# Tracing a minibinder's interface with an archaeal DUF211 protein

The starting design is an 84-residue minibinder that lays a strand and a helix against its target, an archaeal DUF211 domain-containing protein. The structures here are modeled, and every binding outcome is a prediction rather than a measurement.

Target sequence: MAKGLIRIVLDILKPHEPTLPYFAKFLSEVNGVEGVNITLMEIDKETENIKVTMQGNDLNFEEISNAIEQYGGSIHSVDEVVAGKTMVEEVTTPQD

Starting binder: DNYRFPGPDGNLHLNVYWDARDGRLIVNFRDADGNEVELGRITGVTQEELSAFLEMLASVESPEEAEESIARFIEAVRRRLRRQ

Here is the predicted structure of the unmutated complex.
Amino acid sequence: MAKGLIRIVLDILKPHEPTLPYFAKFLSEVNGVEGVNITLMEIDKETENIKVTMQGNDLNFEEISNAIEQYGGSIHSVDEVVAGKTMVEEVTTPQD
Amino acid sequence: DNYRFPGPDGNLHLNVYWDARDGRLIVNFRDADGNEVELGRITGVTQEELSAFLEMLASVESPEEAEESIARFIEAVRRRLRRQ
Repeated sequence: MAKGLIRIVLDILKPHEPTLPYFAKFLSEVNGVEGVNITLMEIDKETENIKVTMQGNDLNFEEISNAIEQYGGSIHSVDEVVAGKTMVEEVTTPQD
Repeated sequence: DNYRFPGPDGNLHLNVYWDARDGRLIVNFRDADGNEVELGRITGVTQEELSAFLEMLASVESPEEAEESIARFIEAVRRRLRRQ
């Protein structure tokens, strides 16, 4: 039975290091995270602004925030959080 | 009898927005017809309060508990702001 937070979208400002592939890898290792998508929105001399979309089950915002701050990032906004309370997935008819 | 928690697909669709600049928090519910219904908004929510709020939402076990938890959280923030 899936429950808890299933999607979190963040607007983050971070230093250029680590690179985005390494940053995505670290975020994907947080408990419950099944997918990470990062979009570079703006890049400046010392920092970059990125949009991070995380999907999974029972996502933990505090753990995600800590991971981001560990690499010098800061959360500028939470753009979306979806809580999924899916009890049963087989209710849909075959045709729907 | 209009119970909009959960939606027609059996999921609890709460959508949360938060902005670090002014601590604006907006919480919406997507009803059975697909409309978003705003459950509450408040400014001045700290990141620590947001973290605690999201942890609470992740652990609720019923739609009624979610509604109660949201209302209680907003009132708690409102009370803190009145003390400042």

Target residues are always labeled as such, and all others belong to the binder. Val16 and Trp18 in the first strand, and Ala20 in the following loop, make backbone hydrogen bonds with target Val81, Val78 and His76, respectively. Tyr17 rests against target Asp79, and loop residue Asn11 hydrogen-bonds to the backbone of target Thr86. In the first helix, Leu50, Ser51 and Leu54 gather around target Phe61. Leu54 also reaches target Val81, while Ala58 meets target Leu5.

Each design mutates the template, the best design so far, beginning with this one.

## Design 1

Leu14Phe with Asp19Asn, both in the first strand, underperforms in silico. Leu14 only brushes the target, whereas Phe14 makes a backbone hydrogen bond with target Val81. Position 19 stays near target His76 but loses a faint contact with target Ser77. These changes do not explain the decline, and neither mutation is kept.

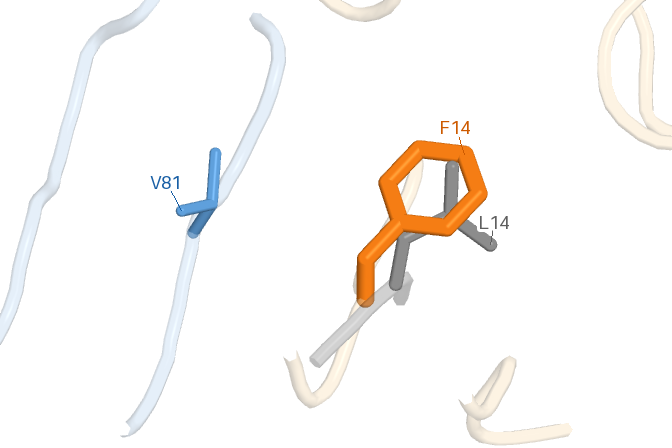
Leu14Phe beside target Val81, with the old binder overlaid on the new pose, the old side chain gray, the new one orange and the target blue. Throughout, dashed lines are the polar contacts of just the one model drawn; the description keeps to bonds found in a majority of the models.

## Design 2

Predicted binding is weaker with Val16Met, Arg21Phe and Ala58Met. Met16 still lies against target Val81, but its backbone bond moves to target Glu80. Phe21 loses arginine's light touch on target His76, and Met58 adds target Gly4. The longer side chain at 16 may disturb strand pairing, though its effect is not isolated.

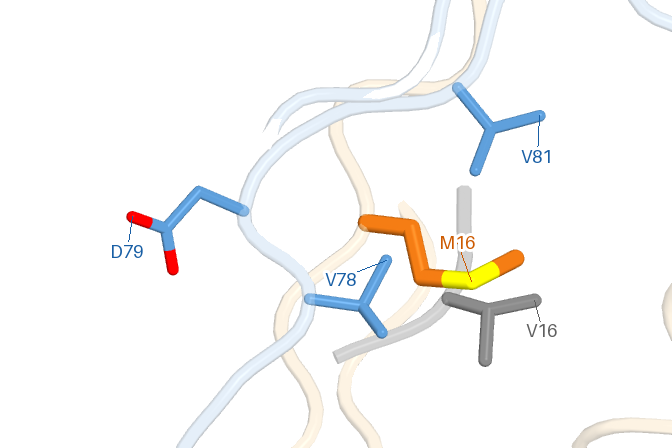
Val16Met with target Val78, Asp79 and Val81.

## Design 3

The helix pair Gln47His and Leu54Tyr is computed to be strongly unfavorable. The binder can no longer be placed reliably, so its new contacts are unknown. In the template, Gln47 skims the surface while Leu54 bridges target Phe61 and Val81, a hydrophobic site that may accommodate a bulky, hydroxyl-bearing ring poorly.

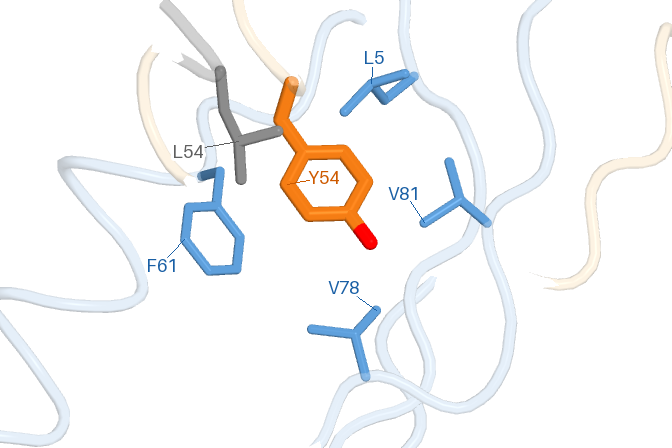
Leu54Tyr with target Leu5, Phe61, Val78 and Val81.

## Design 4

Leu12Met with Ser51Glu underperforms badly in silico. Loop position 12 remains peripheral. Glu51 keeps serine's contact with target Phe61 but brings a negative charge close to target Glu62. Repulsion plausibly outweighs an added backbone bond between Val16 and target Glu80.

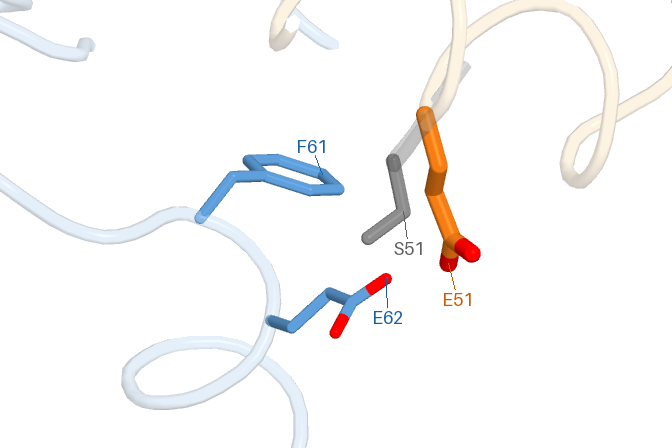
Ser51Glu with target Phe61 and Glu62.

## Design 5

Together, Gly10Trp, Asn11Tyr and Val16Asn weaken predicted binding. Both aromatic loop residues merely graze the target, and position 11 loses its bond to target Thr86. Asn16 sets a polar amide against hydrophobic target Val81 and loses the backbone bond there. New contacts from His13 to target Glu80 and from Leu50 to target Val78 apparently cannot compensate.

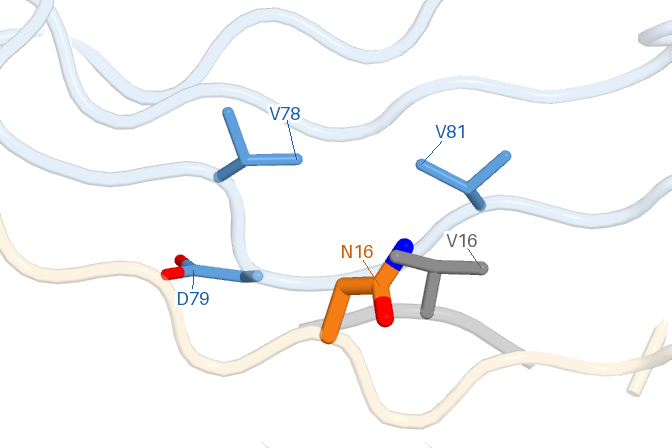
Val16Asn with target Val78, Asp79 and Val81.

## Design 6

With Leu12Glu and Trp18Asn, predicted binding is much weaker. No dependable binding arrangement emerges. Leu12 has only marginal contacts in the template, whereas Trp18 both covers target Val78 and pairs with its backbone, so losing the large aromatic side chain is the likelier cause.

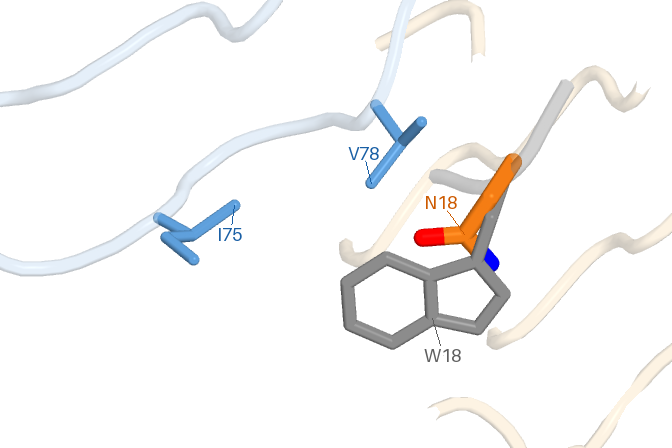
Trp18Asn with target Ile75 and Val78, the variant overlaid on the template's pose.

## Design 7

Asn11Val with Ala58Gly outperforms the template in silico. Val11 trades the hydrogen bond to target Thr86 for light contacts with target Ala83, Gly84 and Lys85. Gly58, lacking alanine's methyl group, sits more loosely by target Leu5. A compact nonpolar residue may suit position 11, but the contacts offer no clear explanation. Both mutations enter the template.

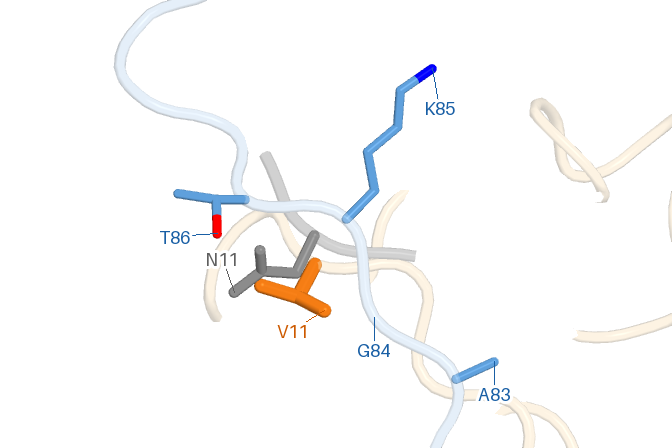
Asn11Val with target Ala83, Gly84, Lys85 and Thr86.

## Design 8

Adding Leu12Ala and Leu54Phe is computed to be highly unfavorable. Position 12 stays at the fringe. Phe54 retains leucine's partners and adds target Leu5 and Val78, but Ser51 loses its contact with target Phe61. The ring may wedge the helix out of position even as it touches more of the target.

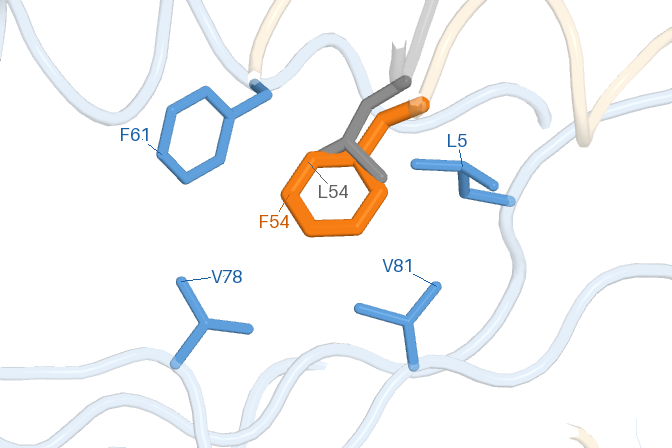
Leu54Phe with target Leu5, Phe61, Val78 and Val81.

## Design 9

Asp1Ser and Gly7Ala leave predicted binding essentially unchanged. Neither loop position engages the target consistently, before or after, which fits the neutral result. The template remains design 7.

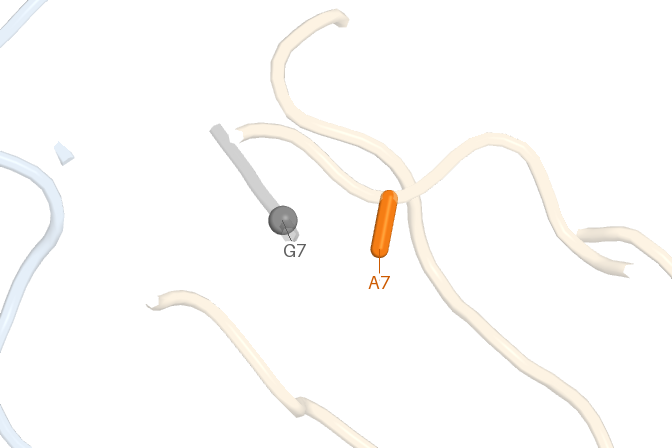
Gly7Ala, with the old binder overlaid on the new pose and no target residue near enough to draw.

## Design 10

Predicted binding is far weaker with Leu12Trp and Ser51Glu. Trp12 turns a slight contact into close packing with target Gly84 and Lys85, and positions 12 and 14 both gain backbone bonds to the target. Glu51 hydrogen-bonds to target Ser65 but approaches target Glu69. As in design 4, an acid beside another acid is the likely liability.

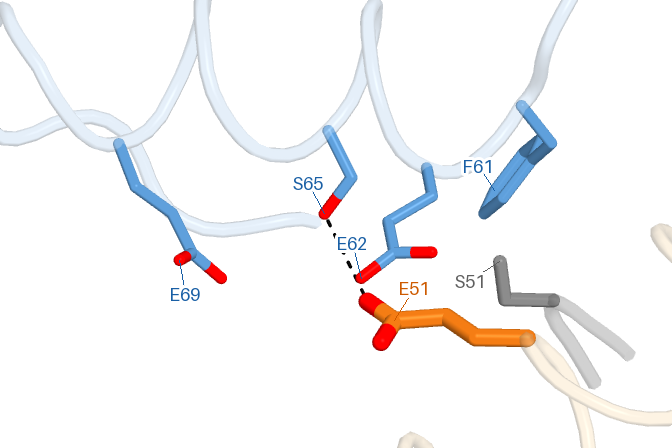
Ser51Glu with target Phe61, Glu62, Ser65 and Glu69.

## Design 11

The combination of Gly7Ala, Leu14Ile and Glu55Ala is computed to be favorable. Ile14 forms a backbone hydrogen bond with target Ala83, which leucine only brushed. Positions 7 and 55 have no persistent target contact in either form. Beta-branched isoleucine favors strand geometry and may extend the pairing in a way phenylalanine did not, although its contribution is not isolated. All three mutations carry forward.

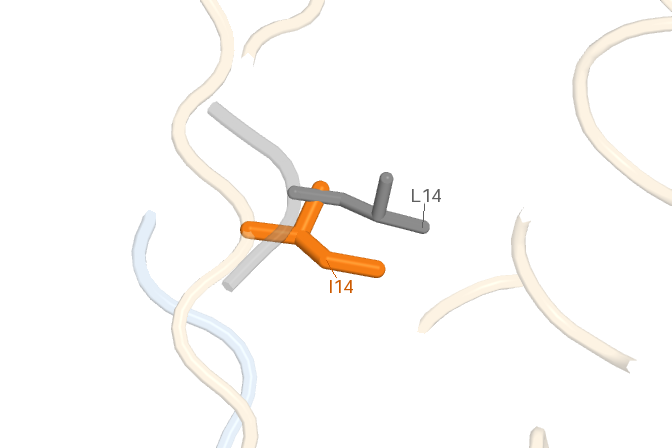
Leu14Ile, with no target residue near enough to draw.

## Design 12

Phe5Leu, Leu50Ile and Leu54Ala together underperform severely in silico. Position 5 stays off the interface, and Ile50 preserves contact with target Phe61. Ala54 no longer reaches target Val81, Val16 switches its backbone bond from target Val81 to target Glu80, and Tyr17 leaves target Asp79. Although Gln47 gains a bond to target Ser65, alanine seems too short to brace this interface.

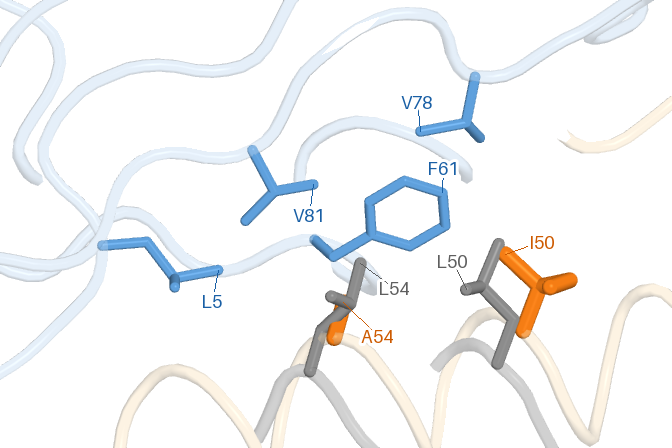
Leu54Ala and Leu50Ile with target Leu5, Phe61, Val78 and Val81.

## Design 13

Asp1Tyr, Val11Trp and Ala20Ser make predicted binding much weaker. In the current template, Val11 nestles against target Ile6 and Gly84, and tryptophan exchanges the first of these for target Lys85. Tyr1 grazes target Val88, while Ser20 adds a hydrogen bond to the backbone of target His76. Lost hydrophobic contact at 11 or extra bulk at 20 could be responsible.

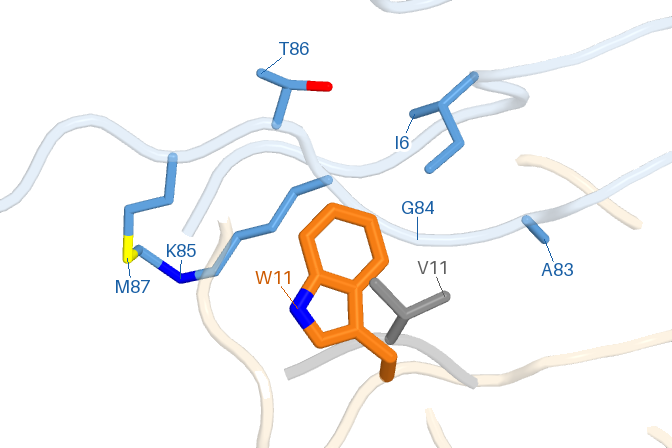
Val11Trp with target Ile6 and Ala83 through Met87, the old binder overlaid on the new pose.

## Design 14

Ser59Glu with Ser62Thr performs about as well as the template in silico. Neither helix position 59 nor loop position 62 holds a lasting target contact, before or after. The mutations are not retained.

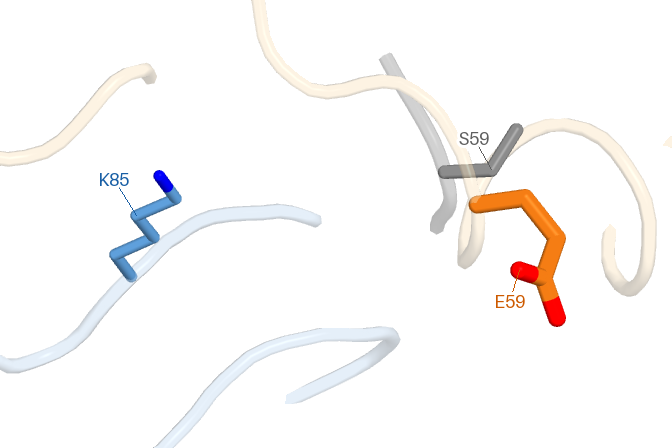
Ser59Glu with target Lys85.

## Design 15

Introducing Arg4Gln, Gly10Ala and Ala20Val is computed to be very unfavorable. Position 4 remains uninvolved, Ala10 picks up glancing contacts, and Val20 keeps alanine's interactions with target His76. However, the binder shifts, and Val16 loses its backbone bond to target Val81. Enlarging either small loop residue may push the strand out of alignment.

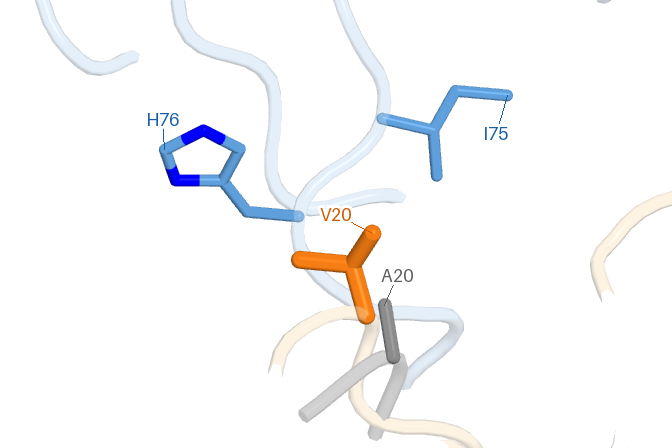
Ala20Val with target Ile75 and His76.

## Design 16

Predicted binding weakens with Tyr3Arg, Ser51His and Ser59Pro. His51 keeps target Phe61, adds target Glu62 and, like Gln47, gains a hydrogen bond to target Ser65. Positions 3 and 59 remain off the interface. The contacts do not explain the loss, though proline, lacking a backbone amide hydrogen, might disturb the helix.

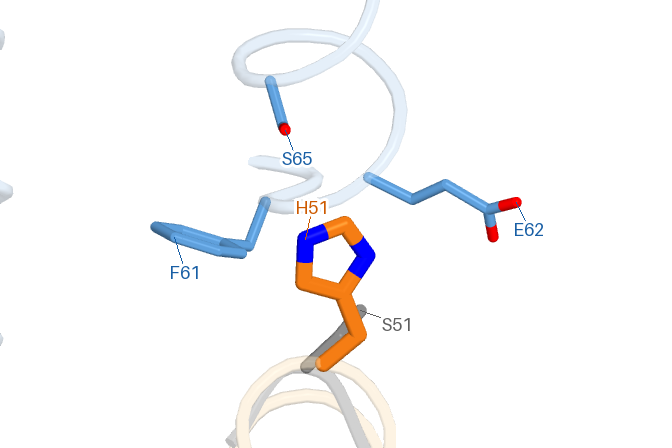
Ser51His with target Phe61, Glu62 and Ser65.

## Design 17

Ala20Met with Leu54Phe underperforms by a wide margin in silico. Met20 preserves the interactions with target His76, while Trp18 gains contact with target Ser77 and Gln47 bonds to target Ser65. Phe54 again spreads onto target Leu5 and Val78 as Ser51 parts from target Phe61. This echo of design 8 suggests that the ring fits poorly.

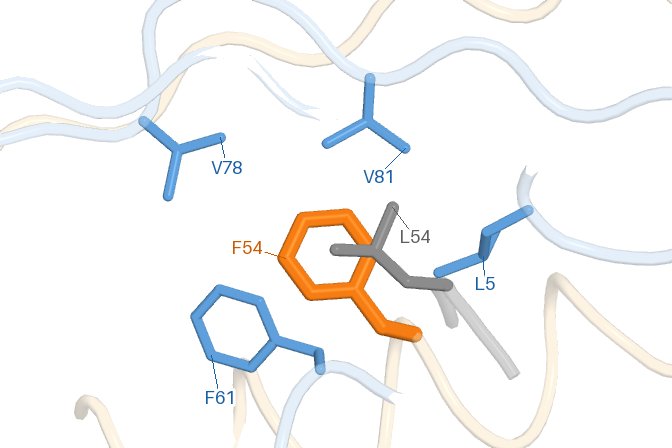
Leu54Phe among target Leu5, Phe61, Val78 and Val81.

## Design 18

Asn15Lys and Ser62Thr give far weaker predicted binding. Asn15 lightly touches the target strand, whereas Lys15 lies against target Glu80. Thr62 makes no regular target contact and was tolerated in design 14, so suspicion falls on lysine. Opposite charges would ordinarily attract, which leaves the loss unexplained.

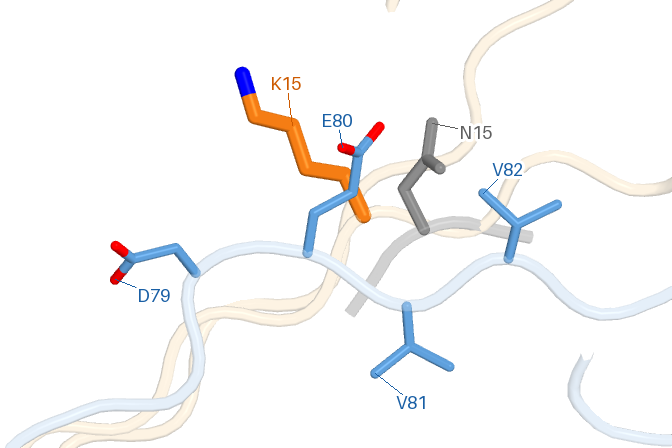
Asn15Lys with target Asp79, Glu80, Val81 and Val82.

## What this target wants from a binder

Design 11 is the best overall in silico, carrying Gly7Ala, Asn11Val, Leu14Ile, Glu55Ala and Ala58Gly, and its interface is predicted with confidence.

Final binder: DNYRFPAPDGVLHINVYWDARDGRLIVNFRDADGNEVELGRITGVTQEELSAFLAMLGSVESPEEAEESIARFIEAVRRRLRRQ

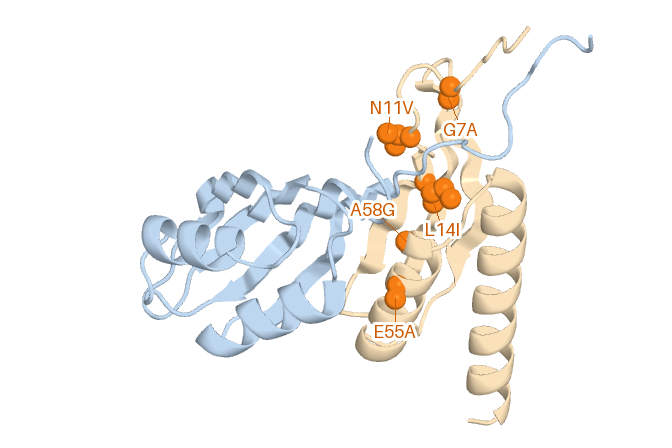
The final complex, with the target pale blue, the binder pale orange and side chains that differ from the start as orange spheres.

The predictions favor a backbone paired along the target's strand, with Ile14, Val16, Trp18 and Ala20 bonded to target Ala83, Val81, Val78 and His76, respectively. The preferred side chains are nonpolar and beta-branched at 14 and 16, large and aromatic at 18, and small at 20. Alongside them, compact Val11 meets target Ile6 and Gly84, and Tyr17 covers target Asp79.

On the helix, they favor Leu50, a small neutral Ser51 and Leu54 around target Phe61, with Gln47 hydrogen-bonded to target Glu69. Leucine at 54 appears long enough to reach target Val81 without crowding the site.

The predictions disfavor glutamate at 51, aromatic rings or alanine at 54, aromatic rings at 11, lysine at 15, methionine at 16, asparagine at 16 or 18, and larger residues at 20. Each was tested alongside other mutations, so the recurring patterns at 20, 51 and 54 are the firmest guides. Across these designs, preserving strand pairing and the seating of the helix appears to matter more than adding contacts.